The target is the protein with UniProt accession B0R6T4: MARFGVDEAGKGPVLGSMFAAAVAGDPAAVPDGVADSKRLSADRRAELDDRVRASMRVGVAEVPVDRIDDPETDMNTLTVAAQADALGRVVADGMAGYVDAGDVNEQRFGRRVANRVAADVAVTAEHGADDEYDLVAAASIVAKVARDAHVDALAAAFDADIGSGYPSDSTTREFLAAYVREHGELPECARASWQTSRDALGAAEQSALDEF

The starting antibody Fv has a heavy chain (HC) and a light chain (LC), each numbered sequentially: VH: EVQLVESGGGLVKPGGSLRLSCAASGFRFSDAWMSWVRQAPGKGLEWVGRIKSRPEFETTDYAAPVQGRFTISRDDSKNTLYLQMNSLKTEDTAVYYCTTEWRDESGYYFDTWGQGTLVTVSS VL: DVQMTQSPSSLSASVGDRVTITCRASQGISSALAWYQQRPGKAPNLLINDASSLESGVPSRFSGSGSGTDFTLTISTLQPEDFATYYCQQANSFPLTFGQGTKVEIK

A model of the two together, with the target as the first chain:
């Protein structure tokens, strides 16, 4: 019986897009090793992503920085929309499955996702669903690989090492600081609404003042 | 299970300071918008302020009676919400509830509530 | 600020009664209205969002209606566990504000 799993990657980074992925098909066809996804190298994740795409239906949705920075929305609403968009690409009426809950209330999150999907589907949302269900773990891999490819493309476009794009990554913070120092503004790939971006702008202003 | 547990309440003199903590579990705290709501003994509910999910510094909002005296902050690495209360007044005496704030196209709602912590401001 | 006025402030009713509580906003808030139940000694609990949408796990005897400025909470068949104070909250704009509460007492 065909089922689905949905997850997202890139909700927390200061650089780049968030991605949602949906994986649909027979749970028995899920490649071995998806359950260990949190411990995988980038190369291993890419290999598993290839295998998931070869044996399952896959949908991916991107939420770009300009939507993330829109003050009229929020990350939880964007997560609902992205998961629903990814899911809608792969499901048919009567399918059931699990999504990783991207908000505090699991049942409300699941209802909001289901309501945005045209097909009549049964969505069960759970926190940590990627730890419990192989289809959600597979979706997690697909979303993370899409995010990794996006970060690689950004690094190429800026001709720079930008790190992982997360605020905790010193390479990411160094890239932001250098870019703001040189150009007087954030790079387009930076989420301006993030505190890390504001800190980089503030630090550049302070350094300019100290030089006088 | 989603849980919120407040701590840090107690007796304090007018003009004093107190810091409340709210420990969260059972969900990804970095996803949550968080609010403080208070209830004076025998009285109704009063919204105190809120903080959006990371990293919205300018998106903190406060009720007028506490503006400039109270500061809401969060530490996502510790799954903890804070309320720093300075220049306390006797009218700040209340049970303080930590809440998750939920929104959609229609509005803003308080979904999960802790059991509250009592702050008494008295000479 | 949007002022929320509840009516009545308190009421007494018997098990099985139909109970109606009203809430009026000082300006239009569309359907952005929540209802909360607070049992004695407990934290509030969200019952209804968006004026009429029941939260998961809330018994079907609770219903909400209204739009604009006038809103109603109805308990169709009062049960012993419904003894509580009920608050409305406008959800439309900051500061978020609550009604003064309605205490429901069982005779």
């Amino acid at each position: 019986m065909a089922r689905f799993g949905v997850d997202e990657a890139g909700k927390g980074p200061v650089l780049g897009s968030m991605f949602a992925a949906a994986v649909a098909g027979d749970p028995a066809a899920v490649p071995d090793g998806v359950a260990d996804s949190k411990r995988l190298s980038a190369d291993r994740r890419a290999e598993l992503d290839d295998r998931v795409r070869a044996s399952m239906r896959v949908g991916v949705a991107e939420v770009p920085v300009d939507r993330i920075d829109d003050p009229e929305t929020d990350m939880n609403t964007l997560t609902v929309a992205a998961q629903a968009d990814a899911l809608g690409r792969v499901v048919a009426d009567g399918m059931a499955g699990y999504v990783d809950a991207g908000d505090v209330n699991e049942q409300r999150f699941g209802r909001r996702v289901a309501n945005r999907v045209a097909a009549d589907v049964a969505v069960t949302a759970e926190h940590g669903a990627d730890d419990e269900y192989d289809l959600v773990a597979a979706a997690s891999i697909v979303a993370k690989v899409a995010r990794d490819a996006h970060v690689d493309a950004l690094a190429a476009a800026f001709d720079a090492d930008i790190g992982s794009g997360y605020p905790s990554d010193s390479t990411t913070r160094e890239f932001l600081a250098a870019y703001v120092r040189e150009h007087g503004e954030l790079p387009e790939c930076a989420r301006a609404s993030w505190q890390t971006s504001r800190d980089a702008l503030g630090a550049a202003e302070q350094s300019a003042l100290d030089e006088f | 299970e989603v849980q919120l547990v407040e701590s840090g309440g107690g007796l304090v003199k007018p003009g004093g300071s107190l810091r409340l903590s709210c420990a969260a579990s059972g969900f990804r705290f970095s996803d949550a918008w968080m609010s403080w709501v208070r209830q004076a003994p025998g009285k109704g509910l009063e919204w105190v302020g809120r903080i959006k999910s990371r990293p919205e510094f300018e998106t903190t909002d406060y009720a007028a009676p506490v503006q400039g005296r109270f500061t809401i902050s969060r530490d996502d690495s510790k799954n903890t919400l804070y309320l720093q209360m300075n220049s306390l007044k006797t009218e700040d005496t209340a049970v303080y509830y930590c809440t998750t704030e939920w929104r959609d196209e229609s509005g803003y709602y308080f979904d999960t509530w802790g059991q509250g912590t009592l702050v008494t401001v008295s000479s | 600020d949007v002022q929320m006025t509840q009516s009545p402030s308190s009421l007494s009713a018997s098990v099985g009664d139909r109970v109606t509580i009203t809430c009026r906003a000082s300006q239009g808030i569309s359907s952005a209205l929540a209802w909360y139940q607070q049992r004695p000694g407990k934290a509030p609990n969200l019952l209804i969002n968006d004026a009429s949408s029941l939260e998961s796990g809330v018994p079907s005897r609770f219903s909400g209606s209204g739009s604009g400025t006038d809103f109603t909470l109805t308990i169709s068949t009062l049960q012993p566990e419904d003894f509580a104070t009920y608050y409305c909250q406008q959800a439309n704009s900051f500061p978020l504000t609550f009604g003064q509460g309605t205490k429901v007492e069982i005779k």

All structures, and all gains, losses and ties in binding, are computed rather than measured.

Problem: What does HC Asp104Ile, in CDR-H3, do to binding?

Solution: Predicted affinity decreases sharply, and the starting design stays. The aspartate only grazes target Arg112, yet with isoleucine the complex cannot be modelled reliably. A negative charge may matter near this arginine-rich target helix, though there are no new contacts to confirm it.

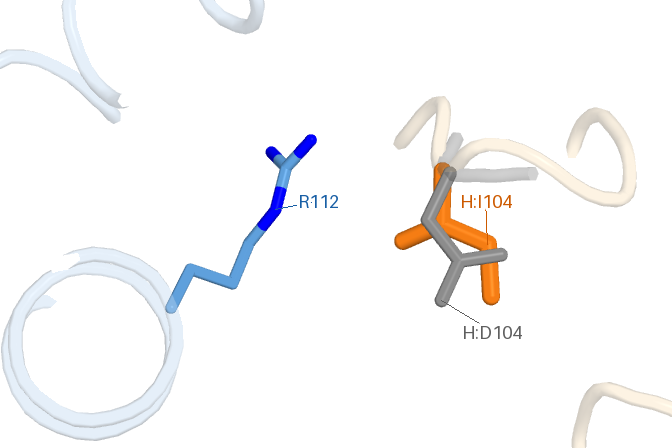
HC Asp104Ile is shown with target Arg112, the old side chain in gray, the new in orange and the target residue in blue. These views use one predicted model apiece and draw its polar contacts as dashes; only those that persist from model to model count as bonds in the text.

Problem: How does a more flexible side chain fare there, in HC Asp104Met?

Solution: Again predicted affinity decreases steeply, and the mutant is dropped. No dependable binding arrangement emerges. Branched and flexible hydrophobic residues fare alike, which suggests that the lost charge matters more than shape.

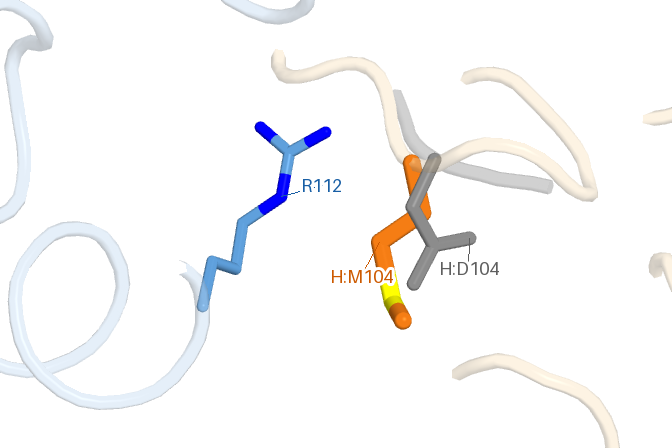
HC Asp104Met is shown beside target Arg112.

Problem: What follows from HC Trp33Glu, in CDR-H1?

Solution: Predicted affinity is about unchanged, so tryptophan stays. Its ring rests against target Asp74, whereas glutamate finds no lasting partner. Other contacts shift, perhaps in compensation: HC Glu105 gains a salt bridge to target Arg112, although HC Asp31 loses its backbone hydrogen bond to target Asn76.

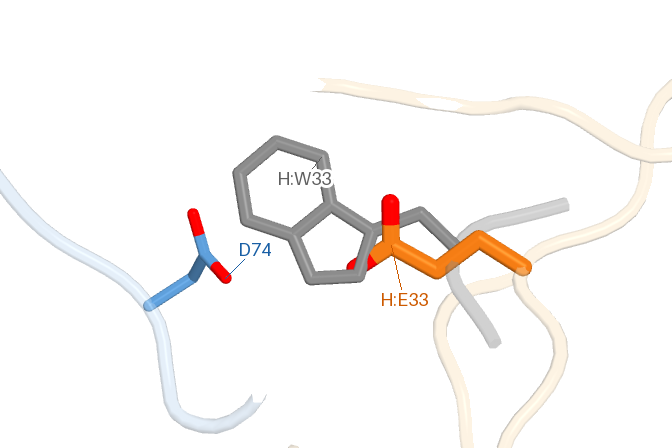
HC Trp33Glu is shown beside target Asp74.

Problem: What if the CDR-H3 acid is lengthened, with HC Asp104Glu?

Solution: Predicted affinity increases, making this the best design so far. Where aspartate barely reaches target Arg112, glutamate forms a salt bridge, probably because its extra methylene brings the same charge into range. HC Phe57 also gains contacts with target Ser193 and Gln195.

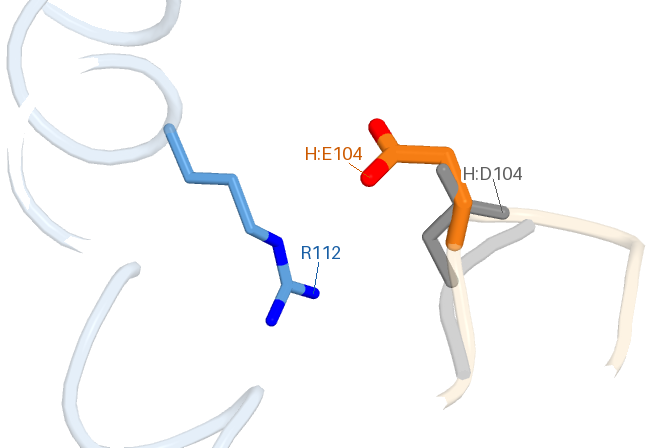
HC Asp104Glu is shown beside target Arg112.

Problem: With HC Glu104 in place, what does HC Pro55Tyr do in CDR-H2?

Solution: It increases predicted affinity and is carried forward. Proline lies against target Trp194 and shares a backbone hydrogen bond with target Gln195. Tyrosine gives up that bond but touches target Lys11 and Met75 as well as Trp194. The broader packing of its ring plausibly outweighs the loss.

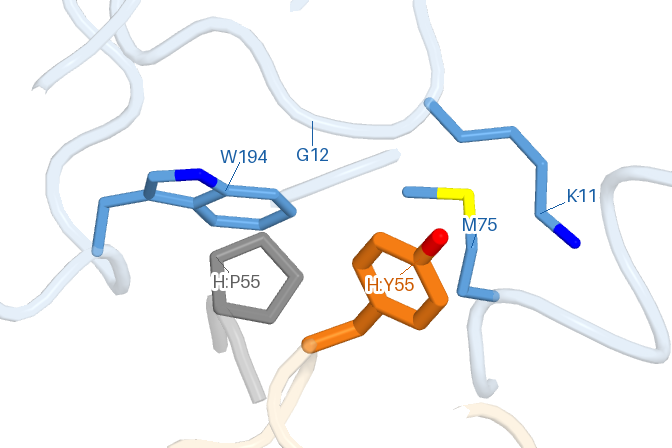
HC Pro55Tyr is shown among target Lys11, Gly12, Met75 and Trp194.

Problem: Next door, what comes of shortening an acid, with HC Glu56Asp?

Solution: Predicted affinity increases, and the mutant becomes the best design so far. Both acids hydrogen-bond to the backbone of target Met75, but aspartate also nestles against target Asp74, despite their like charges. HC Arg103 gains a salt bridge to that same Asp74, which may offset the repulsion and let the closer fit pay off.

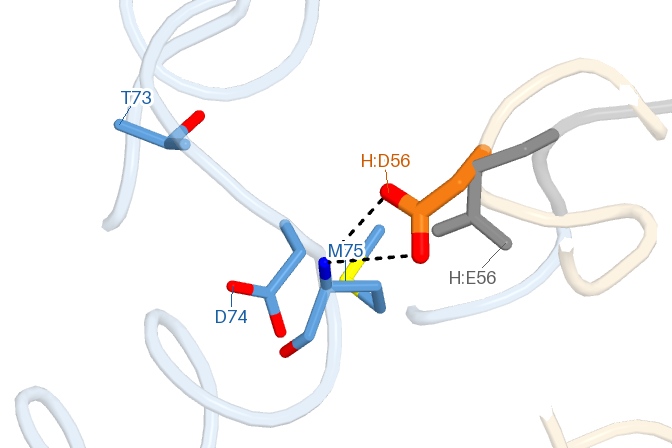
HC Glu56Asp is shown with target Thr73, Asp74 and Met75.

Problem: How does HC Phe57Ser + HC Thr112Trp, spanning CDR-H2 and CDR-H3, compare?

Solution: The pair decreases predicted affinity and is set aside. Serine replaces packing against target Ser193 with a hydrogen bond to its backbone. Tryptophan reaches target Val104, where threonine has no stable contact. Meanwhile, salt bridges disappear between HC Arg103 and target Asp74, and between HC Glu104 and target Arg111. Those losses may explain the result, but neither mutation can be blamed alone.

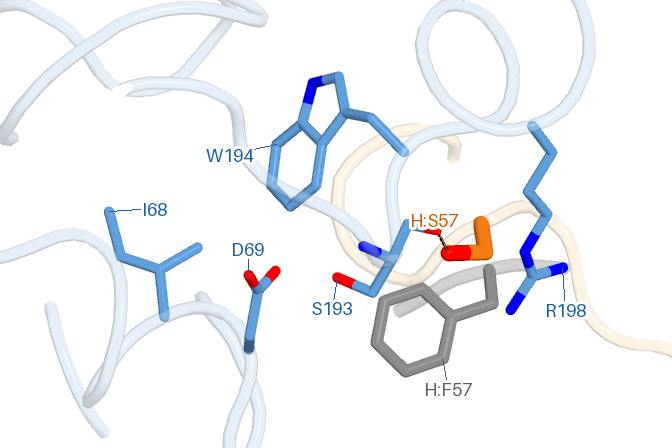
HC Phe57Ser is shown with target Ile68, Asp69, Ser193, Trp194 and Arg198.

Problem: What about HC Trp33Arg + HC Glu104Asp?

Solution: There is a large decrease in predicted affinity, so neither is kept. Arginine trades ring packing against target Asp74 for salt bridges to target Asp74 and Asp103. The shortened acid still touches target Arg112 but loses its salt bridges to both Arg111 and Arg112. The earlier comparison of these acids suggests that shortening contributes, while the arginine's own effect remains unknown.

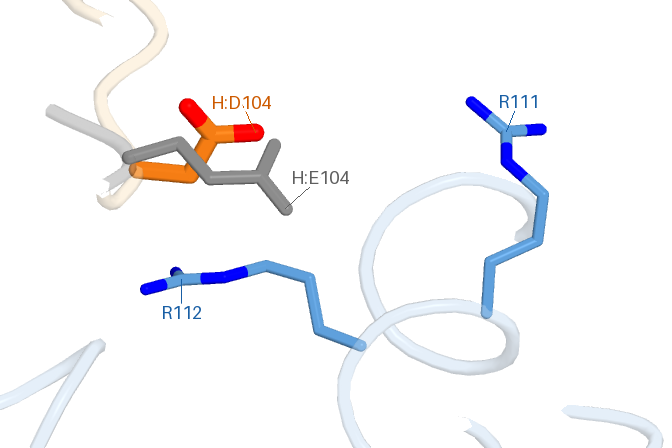
HC Glu104Asp is shown beside target Arg111 and Arg112.

Problem: What happens with HC Thr112Tyr + LC Asn49Tyr, in CDR-H3 and the LC framework?

Solution: Predicted affinity increases, and both join the best design so far. Neither original residue holds a steady contact with the target. Now HC Tyr112 lies against target Val104 and Asn105, while LC Tyr49 both packs against and hydrogen-bonds to target Arg111. The larger side chains appear to extend the interface, though this mutant cannot divide the credit.

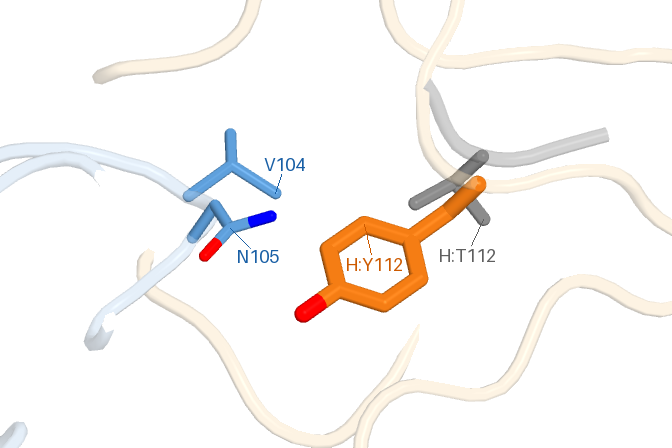
HC Thr112Tyr is shown beside target Val104 and Asn105.

Problem: What does removing a CDR-H2 ring do, in HC Phe57Ala?

Solution: Predicted affinity holds about level, and alanine is not adopted. Phenylalanine presses against target Ser193, while alanine merely brushes target Ser193, Gln195 and Arg198. The ring seems to contribute little overall.

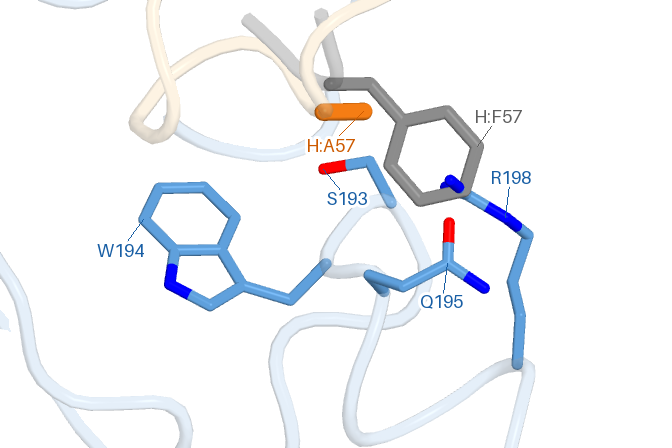
HC Phe57Ala is shown with target Ser193, Trp194, Gln195 and Arg198.

Problem: And a polar replacement, HC Phe57Gln?

Solution: This leaves predicted affinity much the same, and the best design so far stands. Glutamine contacts target Ser193 and Trp194 and hydrogen-bonds to the backbone of target Gln195. The added contacts bring no evident benefit, perhaps because ordering and desolvating a flexible amide has a cost.

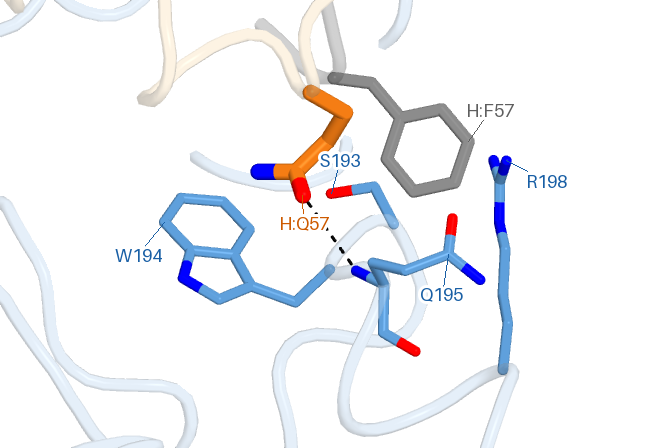
HC Phe57Gln is shown with target Ser193, Trp194, Gln195 and Arg198.

Problem: What if the side chain goes altogether, with HC Phe57Gly?

Solution: Predicted affinity increases, and glycine is kept. Packing against target Ser193 gives way to a hydrogen bond between the glycine backbone and target Arg198. Since alanine brings no such gain, glycine's backbone freedom is a likelier explanation than small size alone.

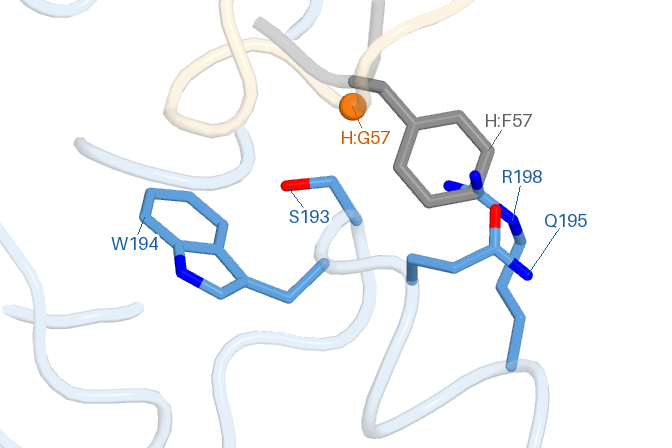
HC Phe57Gly is shown with target Ser193, Trp194, Gln195 and Arg198.

Problem: How does an acid fare in the framework, with LC Tyr49Glu?

Solution: Predicted affinity decreases, so tyrosine remains. Its packing and hydrogen bond with target Arg111 are lost, and glutamate only skims target Arg108 and Arg111. HC Glu104 also loses its salt bridge to target Arg111. Opposite charge apparently cannot replace the ring's reach and flat surface.

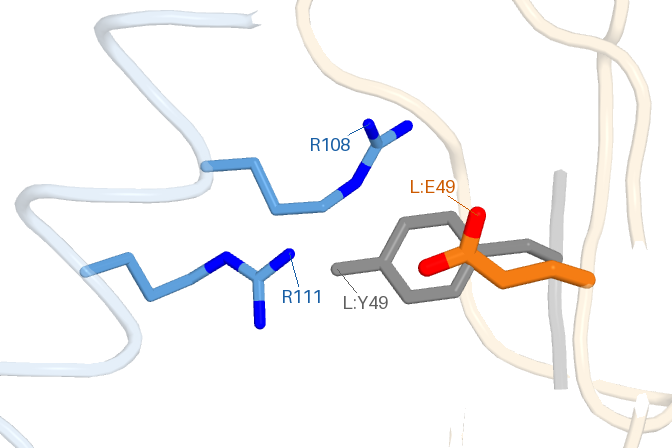
LC Tyr49Glu is shown beside target Arg108 and Arg111.

Problem: What is the effect of HC Tyr112Lys, in CDR-H3?

Solution: Predicted affinity scarcely moves, and lysine is not taken up. It makes only glancing contact with target Val104 and Asn105, where tyrosine packs, but HC Val2 regains contact with target Val104. This tolerance hints that LC Tyr49 is the more important of the two tyrosines added together.

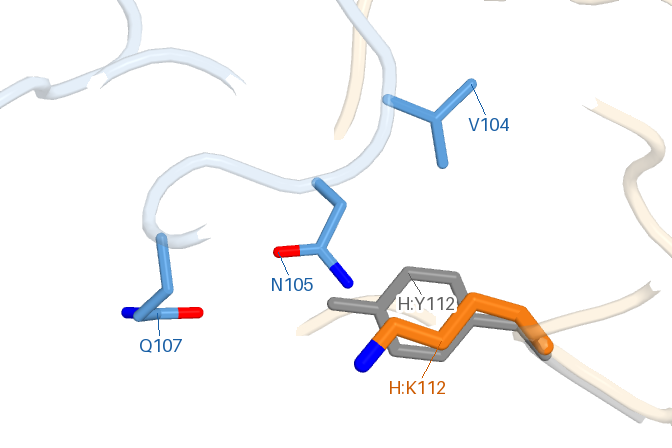
HC Tyr112Lys is shown with target Val104, Asn105 and Gln107.

Problem: What does HC Phe27Gln do in CDR-H1?

Solution: Predicted affinity is essentially preserved, and phenylalanine stays. Its ring sits against target Val104, whereas glutamine meets target His127. HC Thr100 and HC Tyr112 also leave target Val104, but HC Val2 picks it up and HC Arg28 reaches target His127, so gains and losses may cancel.

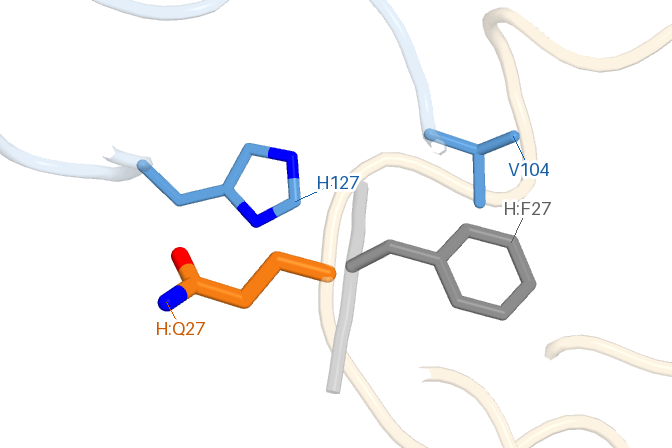
HC Phe27Gln is shown with target Val104 and His127.

The best design overall carries HC Pro55Tyr + HC Glu56Asp + HC Phe57Gly + HC Asp104Glu + HC Thr112Tyr + LC Asn49Tyr. Its predicted affinity is far above that of the start, and its interface is modelled with confidence.

Its sequence is: VH: EVQLVESGGGLVKPGGSLRLSCAASGFRFSDAWMSWVRQAPGKGLEWVGRIKSRYDGETTDYAAPVQGRFTISRDDSKNTLYLQMNSLKTEDTAVYYCTTEWREESGYYFDYWGQGTLVTVSS VL: DVQMTQSPSSLSASVGDRVTITCRASQGISSALAWYQQRPGKAPNLLIYDASSLESGVPSRFSGSGSGTDFTLTISTLQPEDFATYYCQQANSFPLTFGQGTKVEIK

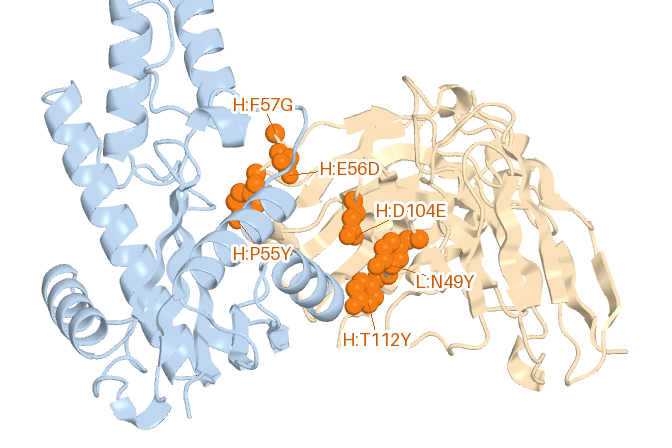
The final complex is shown with the target in pale blue, the binder in pale orange and the mutated side chains as orange spheres.

So what does this target want from a binder? At its helix bearing Arg108, Arg111 and Arg112, the predictions favor acids that reach and rings that pack. HC Glu104 bridges target Arg111 and Arg112, LC Tyr49 lies against target Arg111, and the unvaried HC Trp102 and HC Asp111 engage target Arg108.

In CDR-H2, they favor tyrosine at HC 55 against target Lys11, Met75 and Trp194, a short acid at HC 56 by the target Met75 backbone, and glycine at HC 57 beside target Arg198. HC Arg28 and HC Asp31 add salt bridges to target Asp100 and Lys11, respectively, though their importance is untested. HC 27, 33 and 112 each tolerate a polar replacement for their ring.

The predictions argue against a hydrophobic residue or a shorter acid at HC 104, against glutamate at LC 49, and against gaining new contacts at the expense of salt bridges to the target's arginine-rich helix.